Substitutions in a minibinder against a Brevundimonas DUF6950 protein

The surface covered by this binder ran along the N-terminal helix of a DUF6950 domain-containing protein from Brevundimonas, across neighboring loops and onto another helical segment. It mixed nonpolar and aromatic side chains with charged ones, and the 88-residue minibinder faced it with its second and third helices. All structures and effects on binding were computed, from a model's assessment of the predicted interface, rather than measured.

Target sequence: MARETIRREAAVRACMARFNGKELRYGVADCVRLVGHSMHKLGVGAPLLKGVRYRSELGAAKALKGLGFADLAEAVDALGFVRIGAAMAWPGDIIAGPSREDGPFRLALSVAHEYGAVRTLAFGPTPDGRVICGVGKPDLSHPDVIAWRVAHG

Starting binder sequence: MMSEAEKLKKEFDELFKELEEILKEVSKVISKEKLDEFLFIYRRGKNSWEAFKEYIKKHGGSVIEAVRDLFEKLKEFYEFLKEILREN

Here is the predicted structure of the unmutated complex.
Amino acid sequence: MARETIRREAAVRACMARFNGKELRYGVADCVRLVGHSMHKLGVGAPLLKGVRYRSELGAAKALKGLGFADLAEAVDALGFVRIGAAMAWPGDIIAGPSREDGPFRLALSVAHEYGAVRTLAFGPTPDGRVICGVGKPDLSHPDVIAWRVAHG
Amino acid sequence: MMSEAEKLKKEFDELFKELEEILKEVSKVISKEKLDEFLFIYRRGKNSWEAFKEYIKKHGGSVIEAVRDLFEKLKEFYEFLKEILREN
Repeated sequence: MARETIRREAAVRACMARFNGKELRYGVADCVRLVGHSMHKLGVGAPLLKGVRYRSELGAAKALKGLGFADLAEAVDALGFVRIGAAMAWPGDIIAGPSREDGPFRLALSVAHEYGAVRTLAFGPTPDGRVICGVGKPDLSHPDVIAWRVAHG
Repeated sequence: MMSEAEKLKKEFDELFKELEEILKEVSKVISKEKLDEFLFIYRRGKNSWEAFKEYIKKHGGSVIEAVRDLFEKLKEFYEFLKEILREN
């Protein structure tokens, strides 16, 4: 139904308006808050780290562990979303891929920008060394890639 | 097997042509803001189709279900645009 397509357009545009071009700031503008905004605009799900303040990657990892999750994929699973093949992704769906660094997070989250997650809205490096939220091409062939349908289950 | 991929390509080419034509007509009766929204949907659909074509060339038909899903979403969007013209 075209309502789904229009709703997902609105969700992706809202994520773009809020996060596109923003520099990574843990607890303020990061991948957890980015996917949370998509869920909010689609009217489903809940914040992954609700009620927990953090100001660093390590702080976010401690928050996740304190909630009983081994990684971000477990946290998303716990919201009740169904895992799907990345090619089946719709705009607004959650994508996980390998983190860029050998830090406390093995996975980073992003929002599918297009069908098939052929581009995603994600925090990534720029030539000047900053980590900025933007639209990019993920490596969907990576074995650690996971996708979820963001919808009522 | 070979004809399925060629059939899908033909169907997508026709659908995108129809979408372009109907978006021209819809542009005459909607706001610039709404038009930008609809064009964004069209461009994202086209980007996905281009990526799926590359994937099919490289890995065969493993994504055919996803490609058909994309086609149906774009067809639904086309039908929605037709309804806008009927109402205006």

The starting design served as the running best for the first variant, Ile41His+Lys73Trp, which amounted to a large downgrade in predicted binding. Binder Ile41 had rested against target Ile6 and Glu9, and binder Lys73 against target Trp90 and Tyr115. The variant could not be placed reliably on the target, so its contacts were unknown and neither substitution could be blamed alone. Both were discarded.

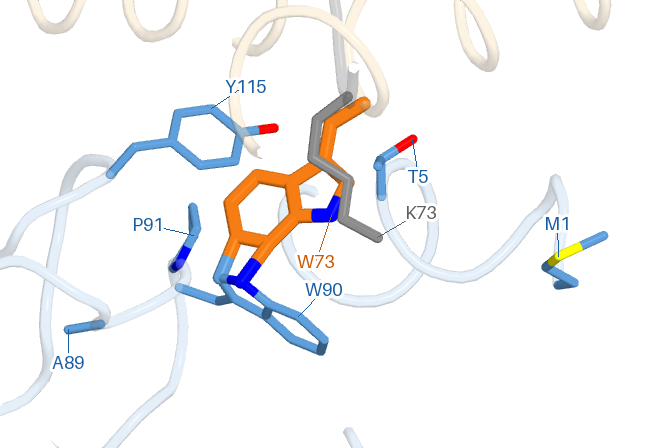
Lys73Trp near target Trp90 and Tyr115, with the old side chain in gray, the new one in orange and target residues in blue. Here and below, any dashes link polar atoms that lie close in one sampled model; the description keeps to bonds found in a majority of the models.

Phe40Leu, in the second helix, was expected to strengthen the complex. Phenylalanine had leaned on target Arg13, while leucine reached both Arg13 and Glu9, although binder Glu76 lost touch with target Met1. The smaller, branched side chain may have fitted this version of the interface more comfortably. The variant became the running best.

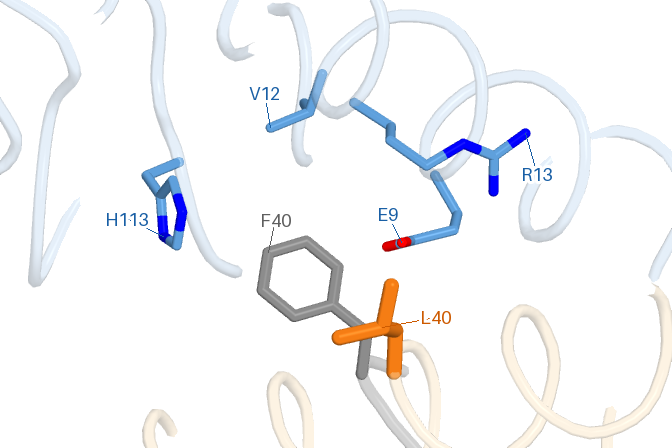
Phe40Leu beside target Glu9, Val12, Arg13 and His113.

With Val63Thr engineered in, the binder was predicted to be an essentially unchanged partner. This loop valine lay against target Ala87, which the similarly sized but more polar threonine only grazed. The contact probably contributed little, and valine was retained.

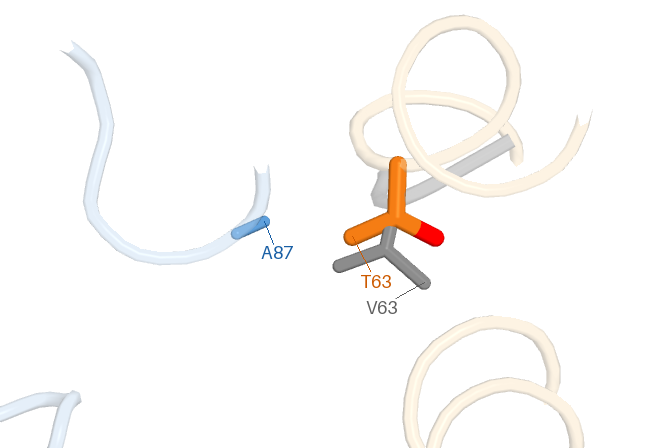
Val63Thr beside target Ala87.

For Ile41Arg, computed affinity was sharply down. In the running best, Ile41 nestled against Thr5, Ile6 and Glu9 of the target helix; with arginine, no dependable bound arrangement emerged. Arginine can pair with glutamate, but a long, charged side chain probably could not replace the compact nonpolar packing of isoleucine. The substitution was dropped.

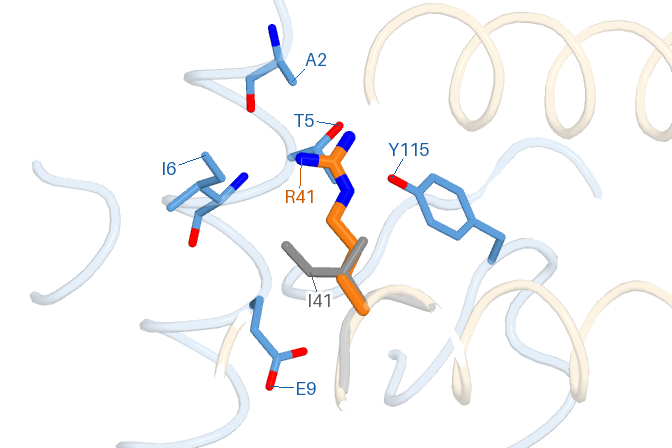
Ile41Arg laid onto the earlier design's pose, near target Thr5, Ile6, Glu9 and Tyr115.

With Ile41Tyr, predicted binding fell steeply. Tyrosine touched target Thr5 and Tyr115 and hydrogen-bonded to the latter, but gave up Ile6 and Glu9. The new bond apparently could not repay that loss, suggesting that this site required a particular shape as well as nonpolar surface. Isoleucine stayed.

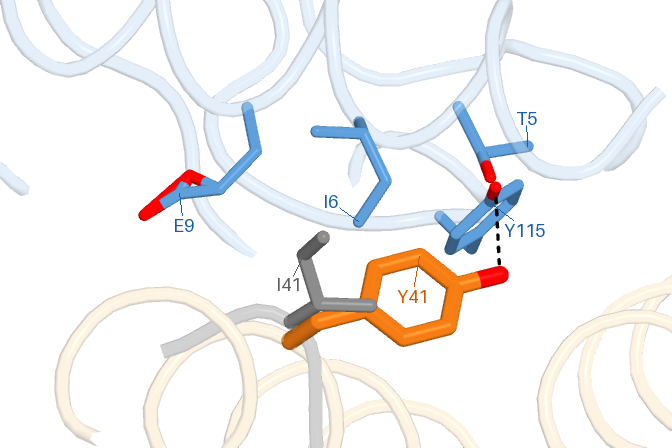
Ile41Tyr among target Thr5, Ile6, Glu9 and Tyr115.

Ala66Tyr, in the third helix, represented a severe downgrade in modelled binding. Alanine's methyl group had sat against target Ala87 and Met88, whereas the variant's position on the target was uncertain. Alanine lets two helices approach closely, and there was probably no room for an aromatic ring. The running best was unchanged.

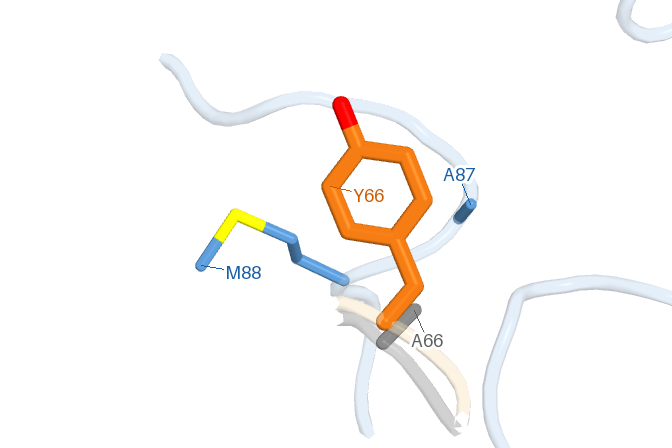
Ala66Tyr beside target Ala87 and Met88.

Asp36Glu+Arg44Asn was expected to make the complex stronger. Neither acid at binder position 36 made a lasting target contact. Binder Arg44 had lain along target Glu9, His113 and Glu114, forming a salt bridge with Glu9 and hydrogen bonds with His113. Asparagine kept the Glu114 contact and hydrogen-bonded to target Arg119, while binder Glu76 gained contact with target Ala2. A short, neutral amide may have suited the neighborhood of Arg119 better than another positive charge, though neither substitution was tested alone. Both entered the running best.

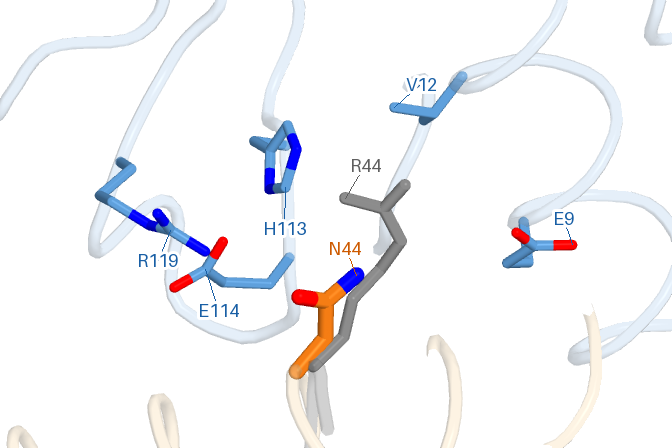
Arg44Asn among target Glu9, His113, Glu114 and Arg119.

Once Glu37Leu+Lys73His was introduced, the binder was predicted to be a tighter partner. Binder Glu37 had formed a salt bridge with target Arg13 but also sat near the like charge of target Glu9. Leucine instead packed against target Glu9 and Ala10, and binder Glu36 took over the salt bridge. Histidine, like lysine before it, lay against target Trp90 and Tyr115. Meanwhile, binder Leu40 and Phe52 parted from target Arg13 and Gly116, respectively. Relief of repulsion without sacrificing an ion pair was a plausible explanation, but histidine's share could not be separated. The pair was carried into the running best.

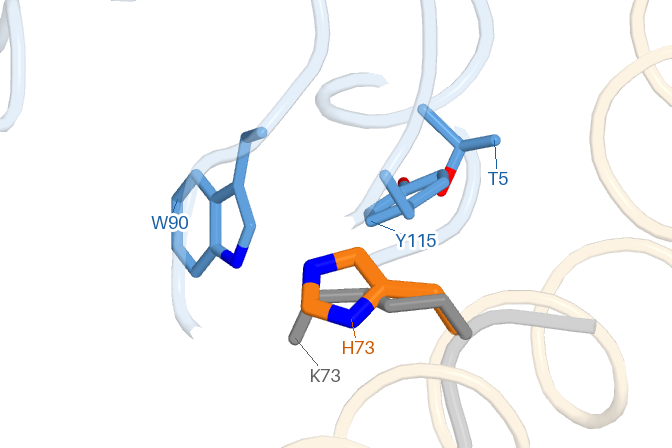
Lys73His beside target Thr5, Trp90 and Tyr115.

For Glu54Asp+Asp69Glu, computed affinity was about level. Binder position 54 had no persistent contact in either form. At binder position 69, glutamate preserved the hydrogen bond to target Trp90 but shifted its packing from target Met88 onto that tryptophan. Binder Phe52 regained target Gly116, and binder His73 hydrogen-bonded to target Tyr115, without evident benefit. Neither substitution was kept.

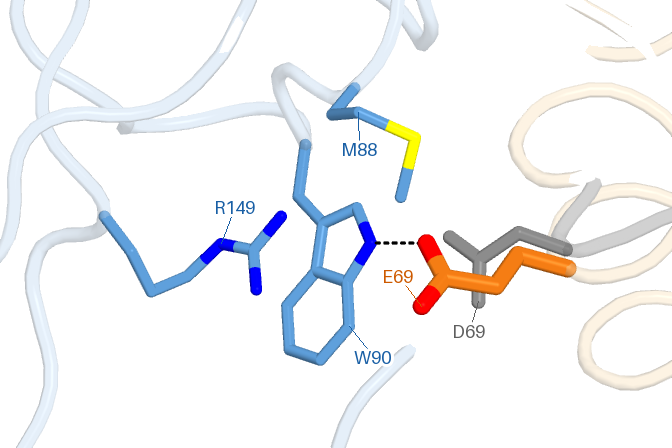
Asp69Glu near target Met88, Trp90 and Arg149.

With the reversion Leu40Phe, predicted binding stayed put. Leucine now touched only target Glu9; the ring also reached Val12, Arg13 and His113, while binder Ile41 lost target Thr5. Leucine remained, but its earlier advantage seemed to have depended on surrounding residues that had since changed.

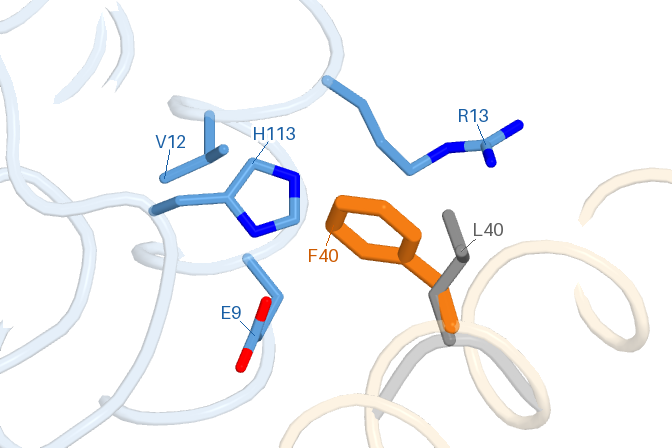
Leu40Phe beside target Glu9, Val12, Arg13 and His113.

Glu36Gln amounted to a neutral substitution for modelled binding. The salt bridge to target Arg13 became a hydrogen bond, and binder Glu76 lost contact with target Met1. A polar partner for the arginine apparently sufficed, with or without a charge. Glutamate was retained.

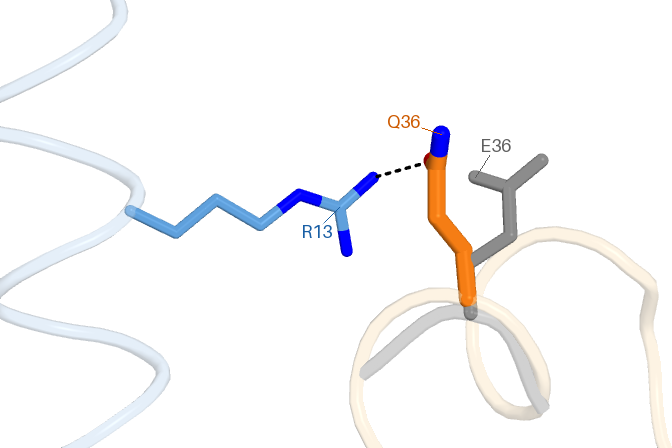
Glu36Gln beside target Arg13.

Asp69Glu alone was expected to leave the complex about as stable as before. The longer acid again traded target Met88 for packing against Trp90 while keeping its hydrogen bond, and the same gains appeared at binder Phe52 and His73. Either acid seemed able to accept a bond from the indole NH, and aspartate stayed.

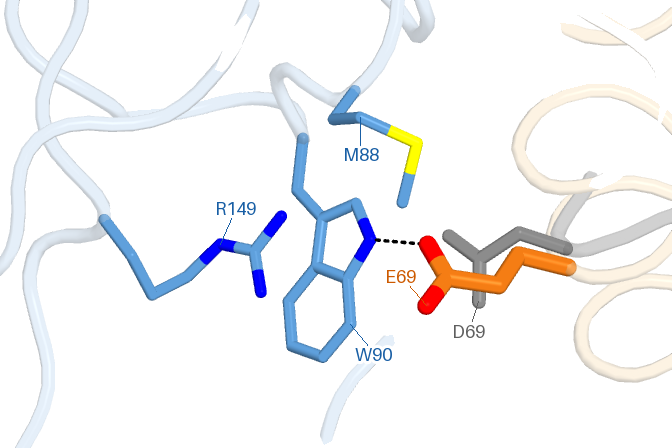
Asp69Glu with target Met88, Trp90 and Arg149.

Carrying Glu11Lys+His73Arg, the binder was predicted to be neither a tighter nor a looser partner. Position 11, in its first helix, had no stable target contact with either charge. Arginine lay against target Trp90 and Tyr115 just as histidine had, consistent with the ability of both flat groups to pack against aromatic rings. The pair was set aside.

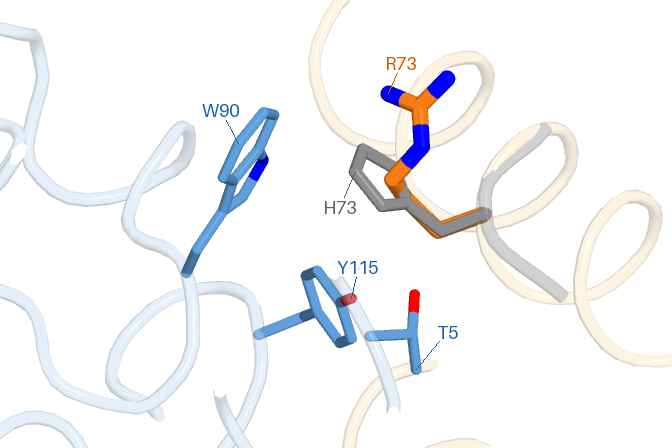
His73Arg beside target Thr5, Trp90 and Tyr115.

For Glu14Lys+Leu40Phe, computed affinity was essentially flat. Binder position 14 made no sustained contact before or after. Phenylalanine again extended from target Glu9 to Val12, Arg13 and His113, while binder Leu37 and Asn47 gained packing against target Arg13 and Glu114, respectively. The contacts did not explain the absence of improvement, and the running best stood.

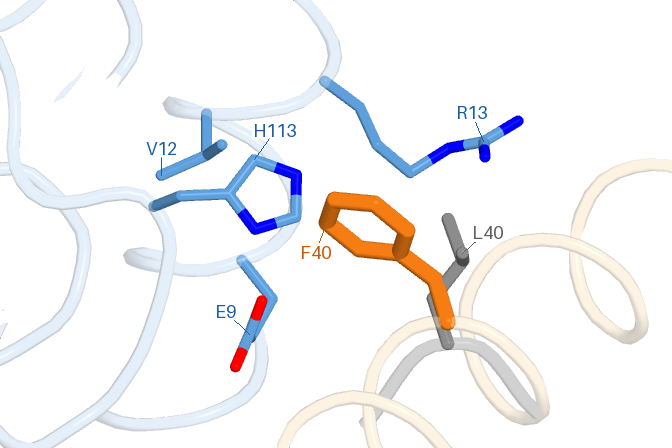
Leu40Phe near target Glu9, Val12, Arg13 and His113.

With Leu40Phe+Asp69Glu, predicted binding held roughly steady. The ring made the same broader contacts, and binder Glu69 kept the hydrogen bond to target Trp90 but left Met88. The gains at binder Leu37 and Asn47 recurred, and binder Asn44 hydrogen-bonded to the backbone of target His113. However, binder Phe38 and Ile41 lost target Ile6 and Thr5, respectively. Gains and losses may have cancelled, and the pair was not adopted.

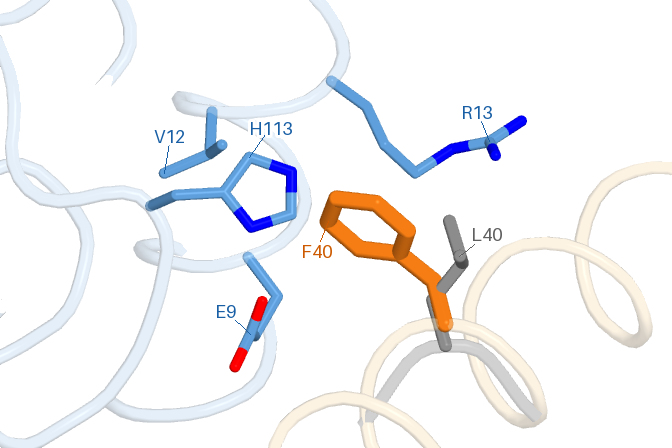
Leu40Phe with target Glu9, Val12, Arg13 and His113.

The best design overall therefore carried Asp36Glu+Glu37Leu+Phe40Leu+Arg44Asn+Lys73His. Its interface was modelled with confidence, and its predicted binding was far better than that of the starting design.

Final binder sequence: MMSEAEKLKKEFDELFKELEEILKEVSKVISKEKLELFLLIYRNGKNSWEAFKEYIKKHGGSVIEAVRDLFEHLKEFYEFLKEILREN

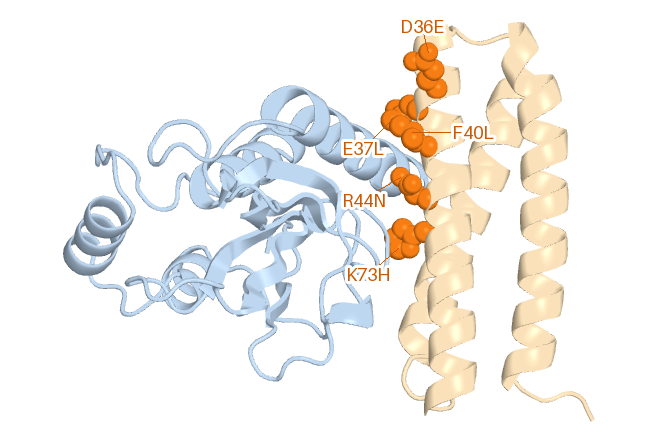
The whole final complex, with the target in pale blue, the binder in pale orange and side chains that differ from the start as orange spheres.

Along the target's N-terminal helix, the predictions favored a nonpolar binder face: Ile41 against target Thr5, Ile6 and Glu9, supported by binder Phe38, Phe77 and Phe80 around target Ile6. Leucine suited binder position 40, although phenylalanine did about as well in the later background. Within paired substitutions, the predictions also favored leucine over an acid at binder position 37, near target Glu9, and asparagine over arginine at binder position 44, near target Arg119. Either glutamate or glutamine at binder position 36 served target Arg13.

Across the rest of the site, the predictions favored a small residue at binder position 66 against target Ala87 and Met88. They accepted either acid at binder position 69 for bonding to target Trp90, and histidine or arginine at binder position 73 against target Trp90 and Tyr115. The clearest things to avoid were a long, charged or aromatic replacement for binder Ile41 and a bulky ring in place of binder Ala66.